The target was a bacterial tRNA-specific adenosine deaminase, an enzyme that converts adenosine to inosine in tRNA. The site ran along its first helix and took in a nearby loop and strand and part of its C-terminal helix.

Target sequence: MDFTYFMELAFREARKAFEAGEVPVGAVVLDASSHVVGRGYNQVETLSDATAHAEIIALTAAMATLGNKYLNDCTLVVTLEPCPMCAGAIVNAKVGRVVFGAYDPKMGAAGSVLNVTGCRALNHQPEVFGGIMEARAQGLLQDFFAELRRKVR

Starting minibinder, 80 residues: QFLNLNEDEIEELVEIMKEWIEYAEKTGIEMSPEEKKLAGKSPEEMAEVLKEMQKDPEAMQRLFQGMAEMSEKGYNFFPQ

Initially, the binder's first helix set L13 and I16 against target Y5, while its glutamates paired with target R12, R15 and R39. Helix 4 lay near the target's N-terminus, and the binder's tail reached target R136 and L140.

All structures and outcomes here were computed, not measured. Each candidate was made from the baseline, the best design so far, and compared with it. Edits always refer to the binder and were carried forward only where stated.

## Candidate 1: L5F

Binder L5, in the opening loop, only grazed target Y5. With L5F the modelled interface improved, and this became the baseline. The new ring rested against target Y5 and F6, suggesting that a larger, aromatic side chain could reach a patch that leucine mostly missed.

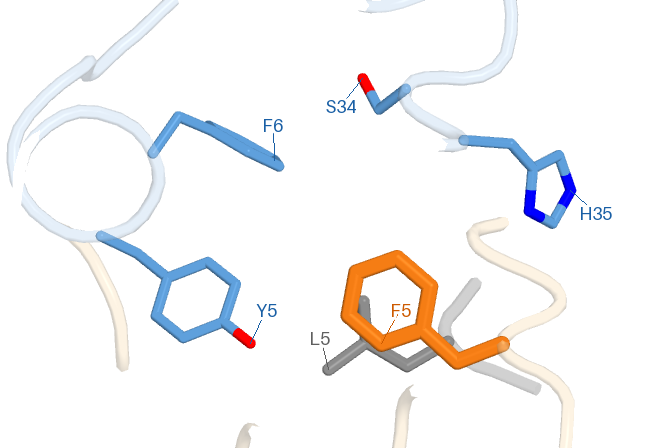
L5F near target Y5, F6, S34 and H35, with the old side chain gray, the new one orange and target residues blue. Throughout, dashed lines are the polar contacts of just the one model drawn; the discussion ignores those that don't recur across predictions.

## Candidate 2: L13M and A68R

L13M changed a helix 1 residue that lay against target Y5 and hydrogen-bonded to it through the backbone. A68R changed a helix 4 residue that skimmed target D2 and T4. Predicted binding was stronger, and both edits were kept. Binder M13 stayed on target Y5, while R68 met target T4 and formed a salt bridge with D2. That charge pair plausibly contributed, though the edits were not separated here.

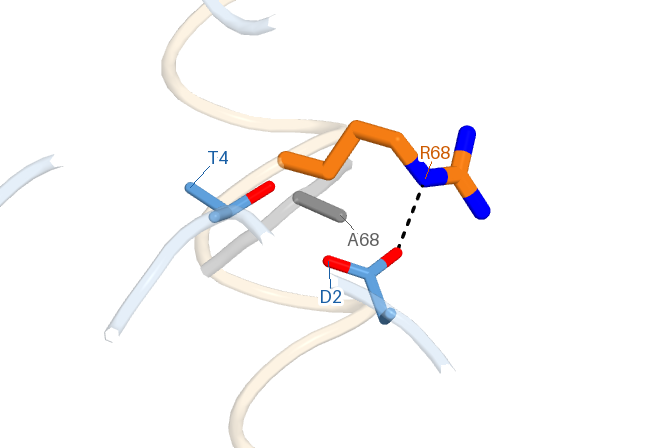
A68R beside target D2 and T4.

## Candidate 3: M13L and I29V

M13L restored leucine opposite target Y5, and I29V shortened a loop residue with no lasting target contact. The candidate ranked far lower and could not be placed reliably on the target. Leucine had been tolerated earlier, so disturbed packing within the binder was one possibility, but neither edit could be blamed alone.

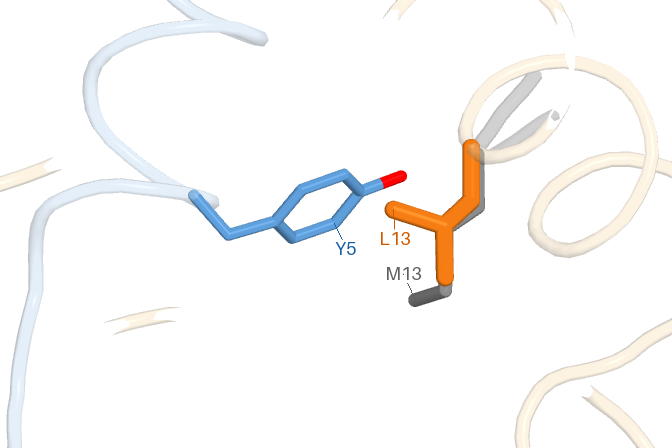
M13L near target Y5, with the variant overlaid on the earlier pose.

## Candidate 4: F78L

F78L replaced a ring in the binder's tail that leaned on target R136. Predicted binding was essentially unchanged. The leucine only brushed target D143, which suggested that the ring's contact had been worth little in this baseline.

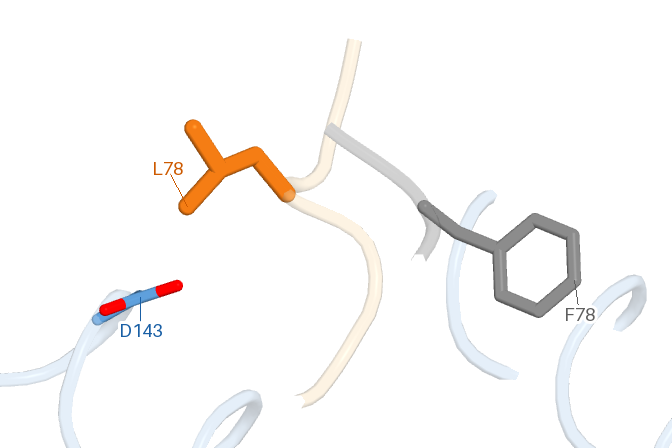
F78L near target D143, with the old binder overlaid on the new pose.

## Candidate 5: Q65Y

Binder Q65, on helix 4, sat against target D2. With Q65Y the modelled interface deteriorated sharply. The pose shifted, the tyrosine hardly reached target D2, and binder Q61 and F64 lost their contacts with that aspartate. The bulky ring probably fitted poorly beside the target's N-terminus.

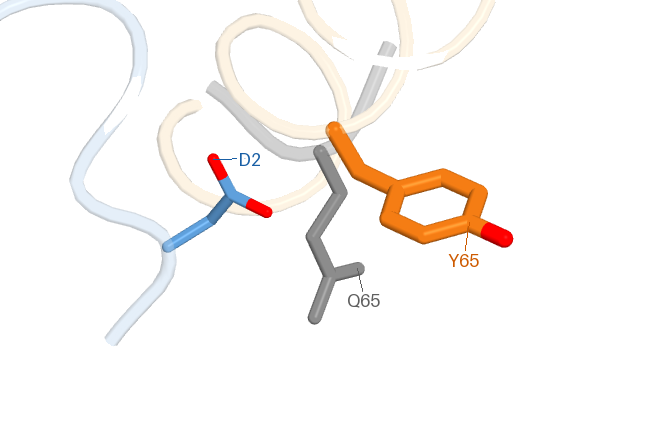
Q65Y beside target D2.

## Candidate 6: N4L, E12R and I16Q

N4L altered a loop residue that grazed target H35. E12R reversed a charge paired with target R12 and R39, and I16Q made a residue lying on target Y5, E8 and R12 polar. Together they were expected to hurt greatly, and no reliable pose emerged. Charge repulsion and lost hydrophobic packing were both plausible causes.

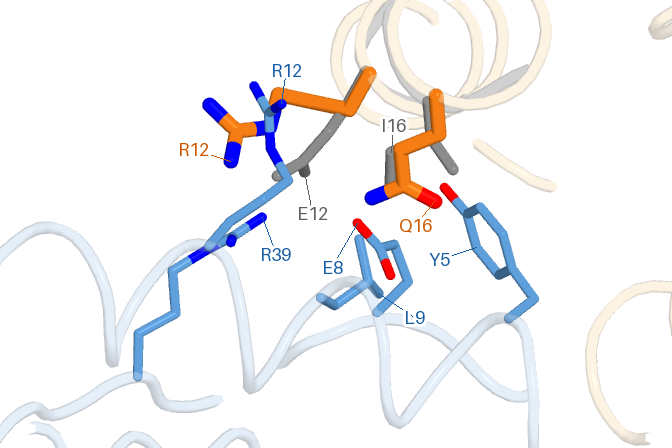
I16Q and E12R overlaid on the earlier pose, with target Y5, E8, L9, R12 and R39.

## Candidate 7: W20M

W20M removed a large helix 1 ring that touched target T4, E8 and M133. Predicted binding was weaker. Methionine made no consistent contact with the target, so this position seemed to need the reach or rigidity of a ring.

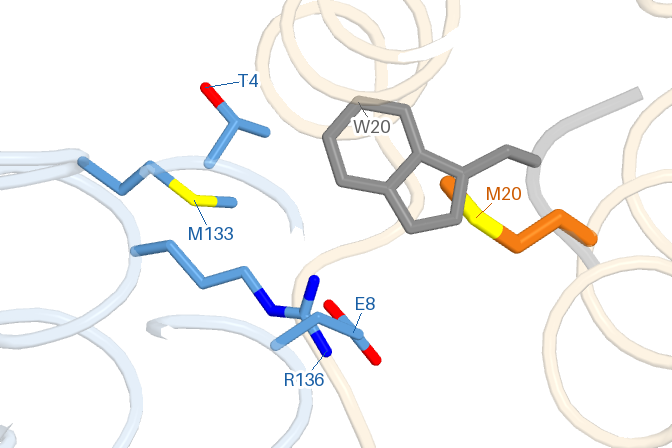
W20M with target T4, E8, M133 and R136.

## Candidate 8: F5L

F5L undid the first edit, taking away the ring that now rested on target F6. This candidate ranked lower. The leucine merely skirted target S34 and H35, supporting the idea that an aromatic side chain suited the target's aromatic patch.

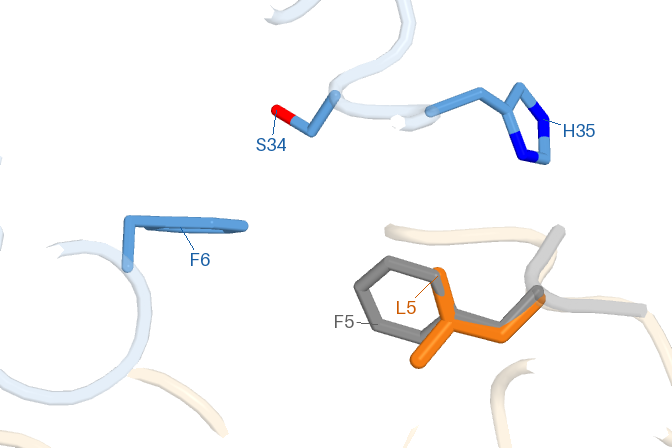
F5L with target F6, S34 and H35.

## Candidate 9: M67L

M67L put a branched side chain where methionine on helix 4 met target Y5. The edit was expected to hurt. Leucine still touched target Y5, while binder Q61 lost its hold on target M1 and D2. The contacts at the edited position did not explain the result.

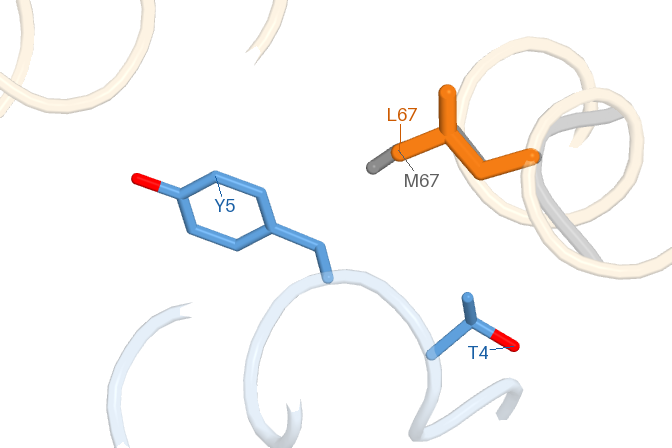
M67L beside target T4 and Y5.

## Candidate 10: E9Q

E9Q neutralized a helix 1 glutamate that lay against target H35 and hydrogen-bonded to it. The modelled interface deteriorated. Glutamine stayed beside the histidine but bonded to the backbone of target S34 instead. A carboxylate was probably the better partner for target H35.

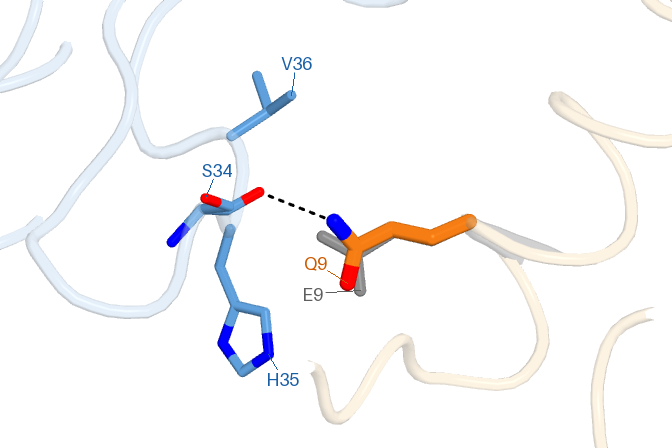
E9Q with target S34, H35 and V36.

## Candidate 11: R68V

Binder R68 touched target T4 and paired with target D2. After R68V, predicted binding was weaker. Valine kept only the threonine contact, consistent with a useful role for a long, positively charged side chain facing the aspartate.

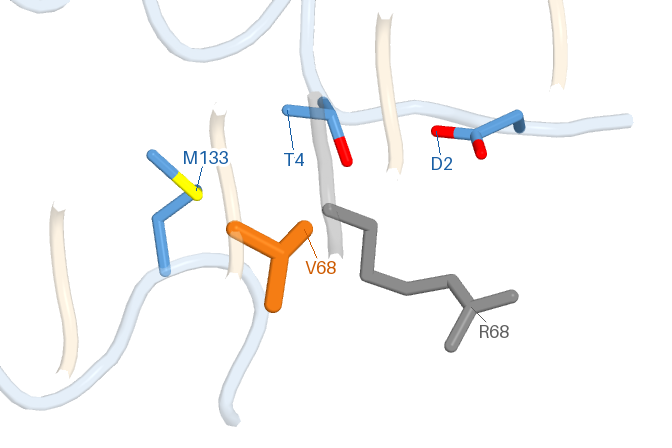
R68V with target D2, T4 and M133.

## Candidate 12: E12V

E12V removed the helix 1 acid that rested on target L9 and bridged to target R12 and R39. It ranked lower than the baseline. Valine still touched target R12 but could form neither salt bridge, a likely cost on this arginine-rich surface.

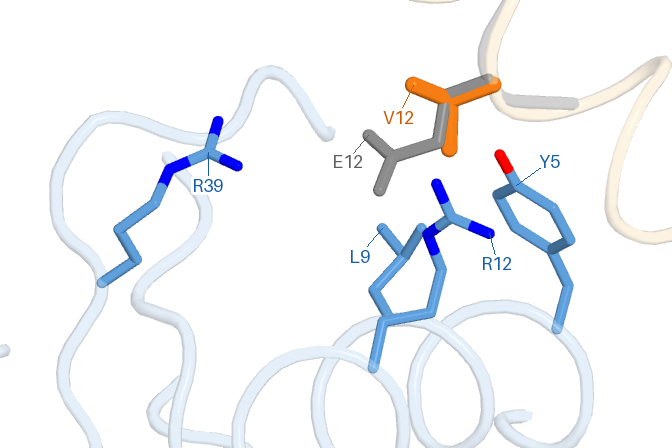
E12V with target Y5, L9, R12 and R39.

## Candidate 13: F78Q

F78Q put a polar side chain in place of the tail's ring on target R136. The ranking stayed about the same. Glutamine found no regular partner on the target, again suggesting that phenylalanine had added little there.

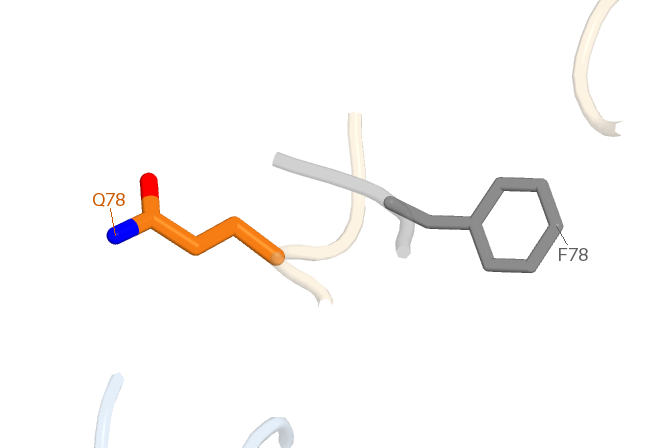
F78Q, with the old binder overlaid on the new pose.

## Candidate 14: W20Y, F77G and F78D

W20Y changed the ring touching target T4, E8 and M133. In the tail, F77G removed a ring with no lasting target contact, and F78D replaced the one on target R136. The modelled interface improved, and all three edits entered the baseline.

Binder Y20 lay against target E8 and hydrogen-bonded to both E8 and R136. Binder G77 grazed target R15 and R136, while D78 made no stable contact. Tyrosine may have suited this charged spot by combining a ring with a hydroxyl, and glycine may have loosened the tail, but their effects were not isolated.

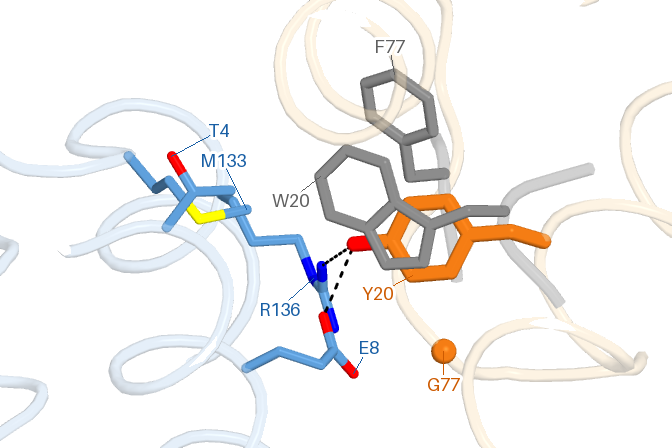
W20Y and F77G with target T4, E8, M133 and R136.

## Candidate 15: I16E, E19S and Y20R

I16E put a charge where isoleucine covered target Y5, E8 and R12. E19S removed a salt bridge to target R12, and Y20R replaced the tyrosine bonded to target E8 and R136. Predicted binding was far weaker, with no dependable pose. The combination probably stripped too much packing and polar pairing from helix 1.

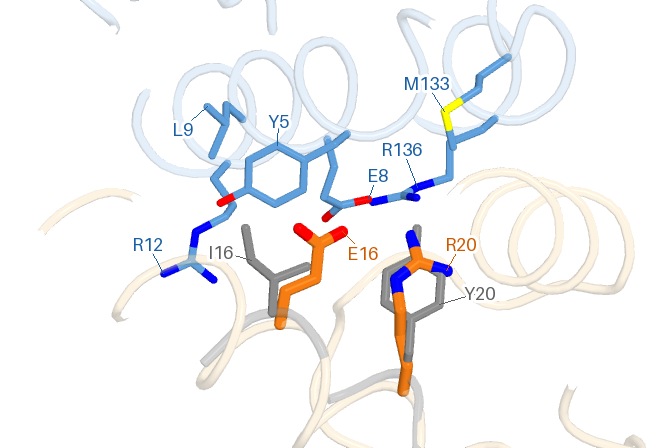
I16E and Y20R overlaid on the earlier pose, with target Y5, E8, R12 and R136.

## Candidate 16: D78L

D78L made an unengaged tail residue hydrophobic. It was expected to help and was carried forward. Leucine settled against target R15, F18 and L140, probably covering nonpolar surface that aspartate suited poorly. Leucine had made no real difference in candidate 4, but there it replaced phenylalanine, and the intervening edits, perhaps F77G, may have changed its reach.

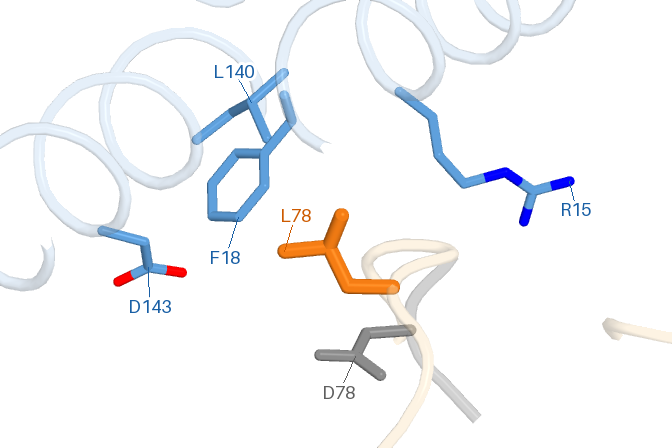
D78L with target R15, F18, L140 and D143.

## Candidate 17: I16F and N76Q

I16F enlarged the residue on target Y5, E8 and R12, and N76Q lengthened a tail residue that skimmed target R136 and D143. The pair ranked far lower. Binder F16 added target L9 to its neighbors and Q76 engaged target R136, but binder E19 lost its salt bridges and Y20 its bond to target R136. The larger ring may have displaced helix 1, although N76Q could also have contributed.

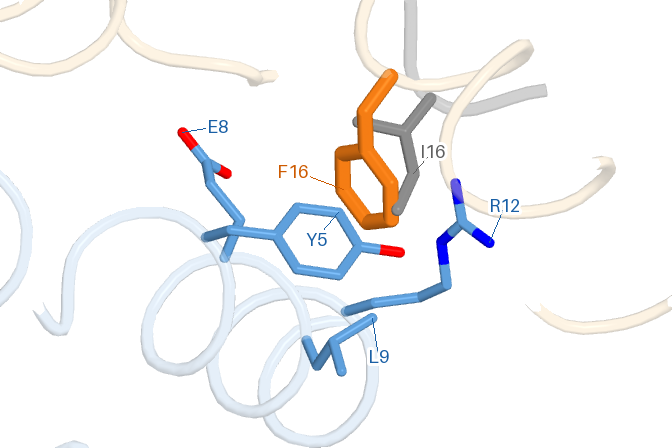
I16F with target Y5, E8, L9 and R12.

## Candidate 18: E9H and E12W

E9H replaced the acid bonded to target H35, and E12W the acid that touched target L9 and paired with R39. The modelled interface deteriorated. Histidine bonded to target Y5 and the S34 backbone, while tryptophan lay on target L9 and V36. These contacts apparently did not make up for losing the two acids.

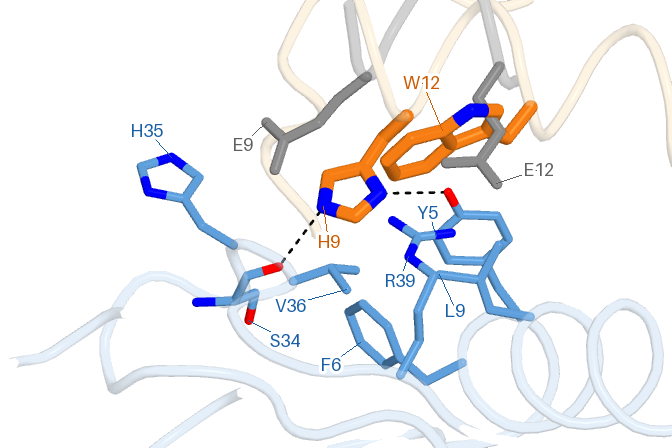
E9H and E12W with target Y5, L9, S34, H35, V36 and R39.

## Candidate 19: Q1R and E12V

Q1R changed the binder's first residue, which brushed target M1, and E12V removed the glutamate at target L9 and R39. Predicted binding was much weaker. The arginine found no steady partner, valine met target Y5, and binder F5 and E9 lost target F6 and H35, respectively. E12V had hurt an earlier baseline by itself and likely contributed, while the share of Q1R remained unknown.

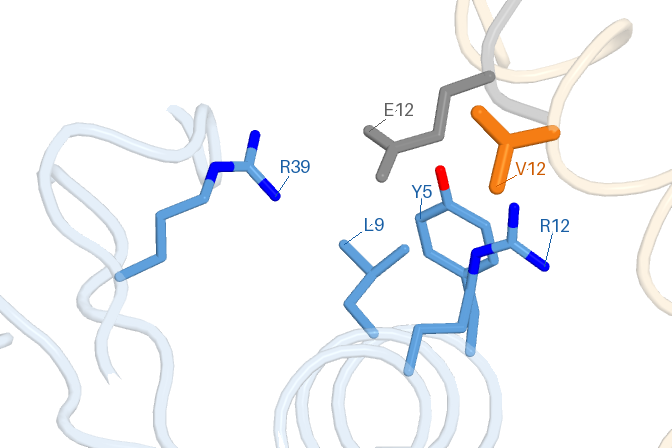
E12V near target Y5, L9, R12 and R39.

## The resulting design

Candidate 16 was the best overall and ranked far higher than the start. Its net edits were L5F, L13M, W20Y, A68R, F77G and F78L, the last by way of aspartate.

Final sequence: QFLNFNEDEIEEMVEIMKEYIEYAEKTGIEMSPEEKKLAGKSPEEMAEVLKEMQKDPEAMQRLFQGMREMSEKGYNGLPQ

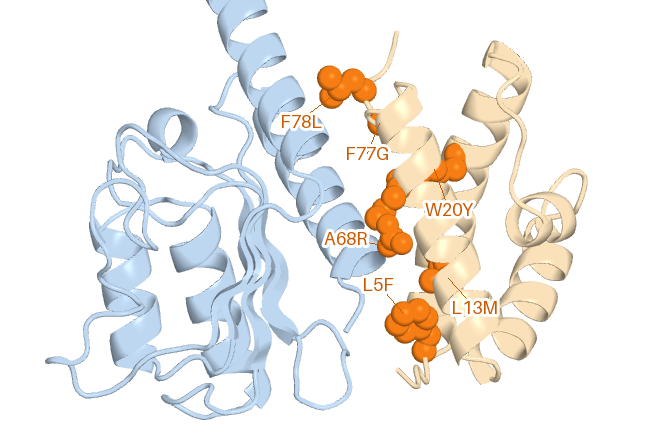
The final complex, with the target pale blue, the binder pale orange and side chains that differ from the start as orange spheres.

## What the predictions favored

The predictions favored a hydrophobic center around target Y5, supplied by binder M13, I16, F64 and M67, with an aromatic residue at binder position 5 extending to target F6. Around it, they favored complementary polar groups: glutamates at binder positions 9, 12 and 19 facing target H35, R39, and R12 with R15, respectively, and arginine at binder position 68 facing target D2. Binder position 20 did best with a ring, finally a tyrosine bonded to target E8 and R136. In the glycine-containing tail, leucine at position 78 suited target R15, F18 and L140.

The single edits to avoid were those that neutralized binder E9, E12 or R68, removed the ring at position 5 or 20, or put tyrosine at 65 or leucine at 67. Every candidate that replaced binder I16 ranked far lower, though each carried other edits, so keeping isoleucine there was the cautious reading of the predictions.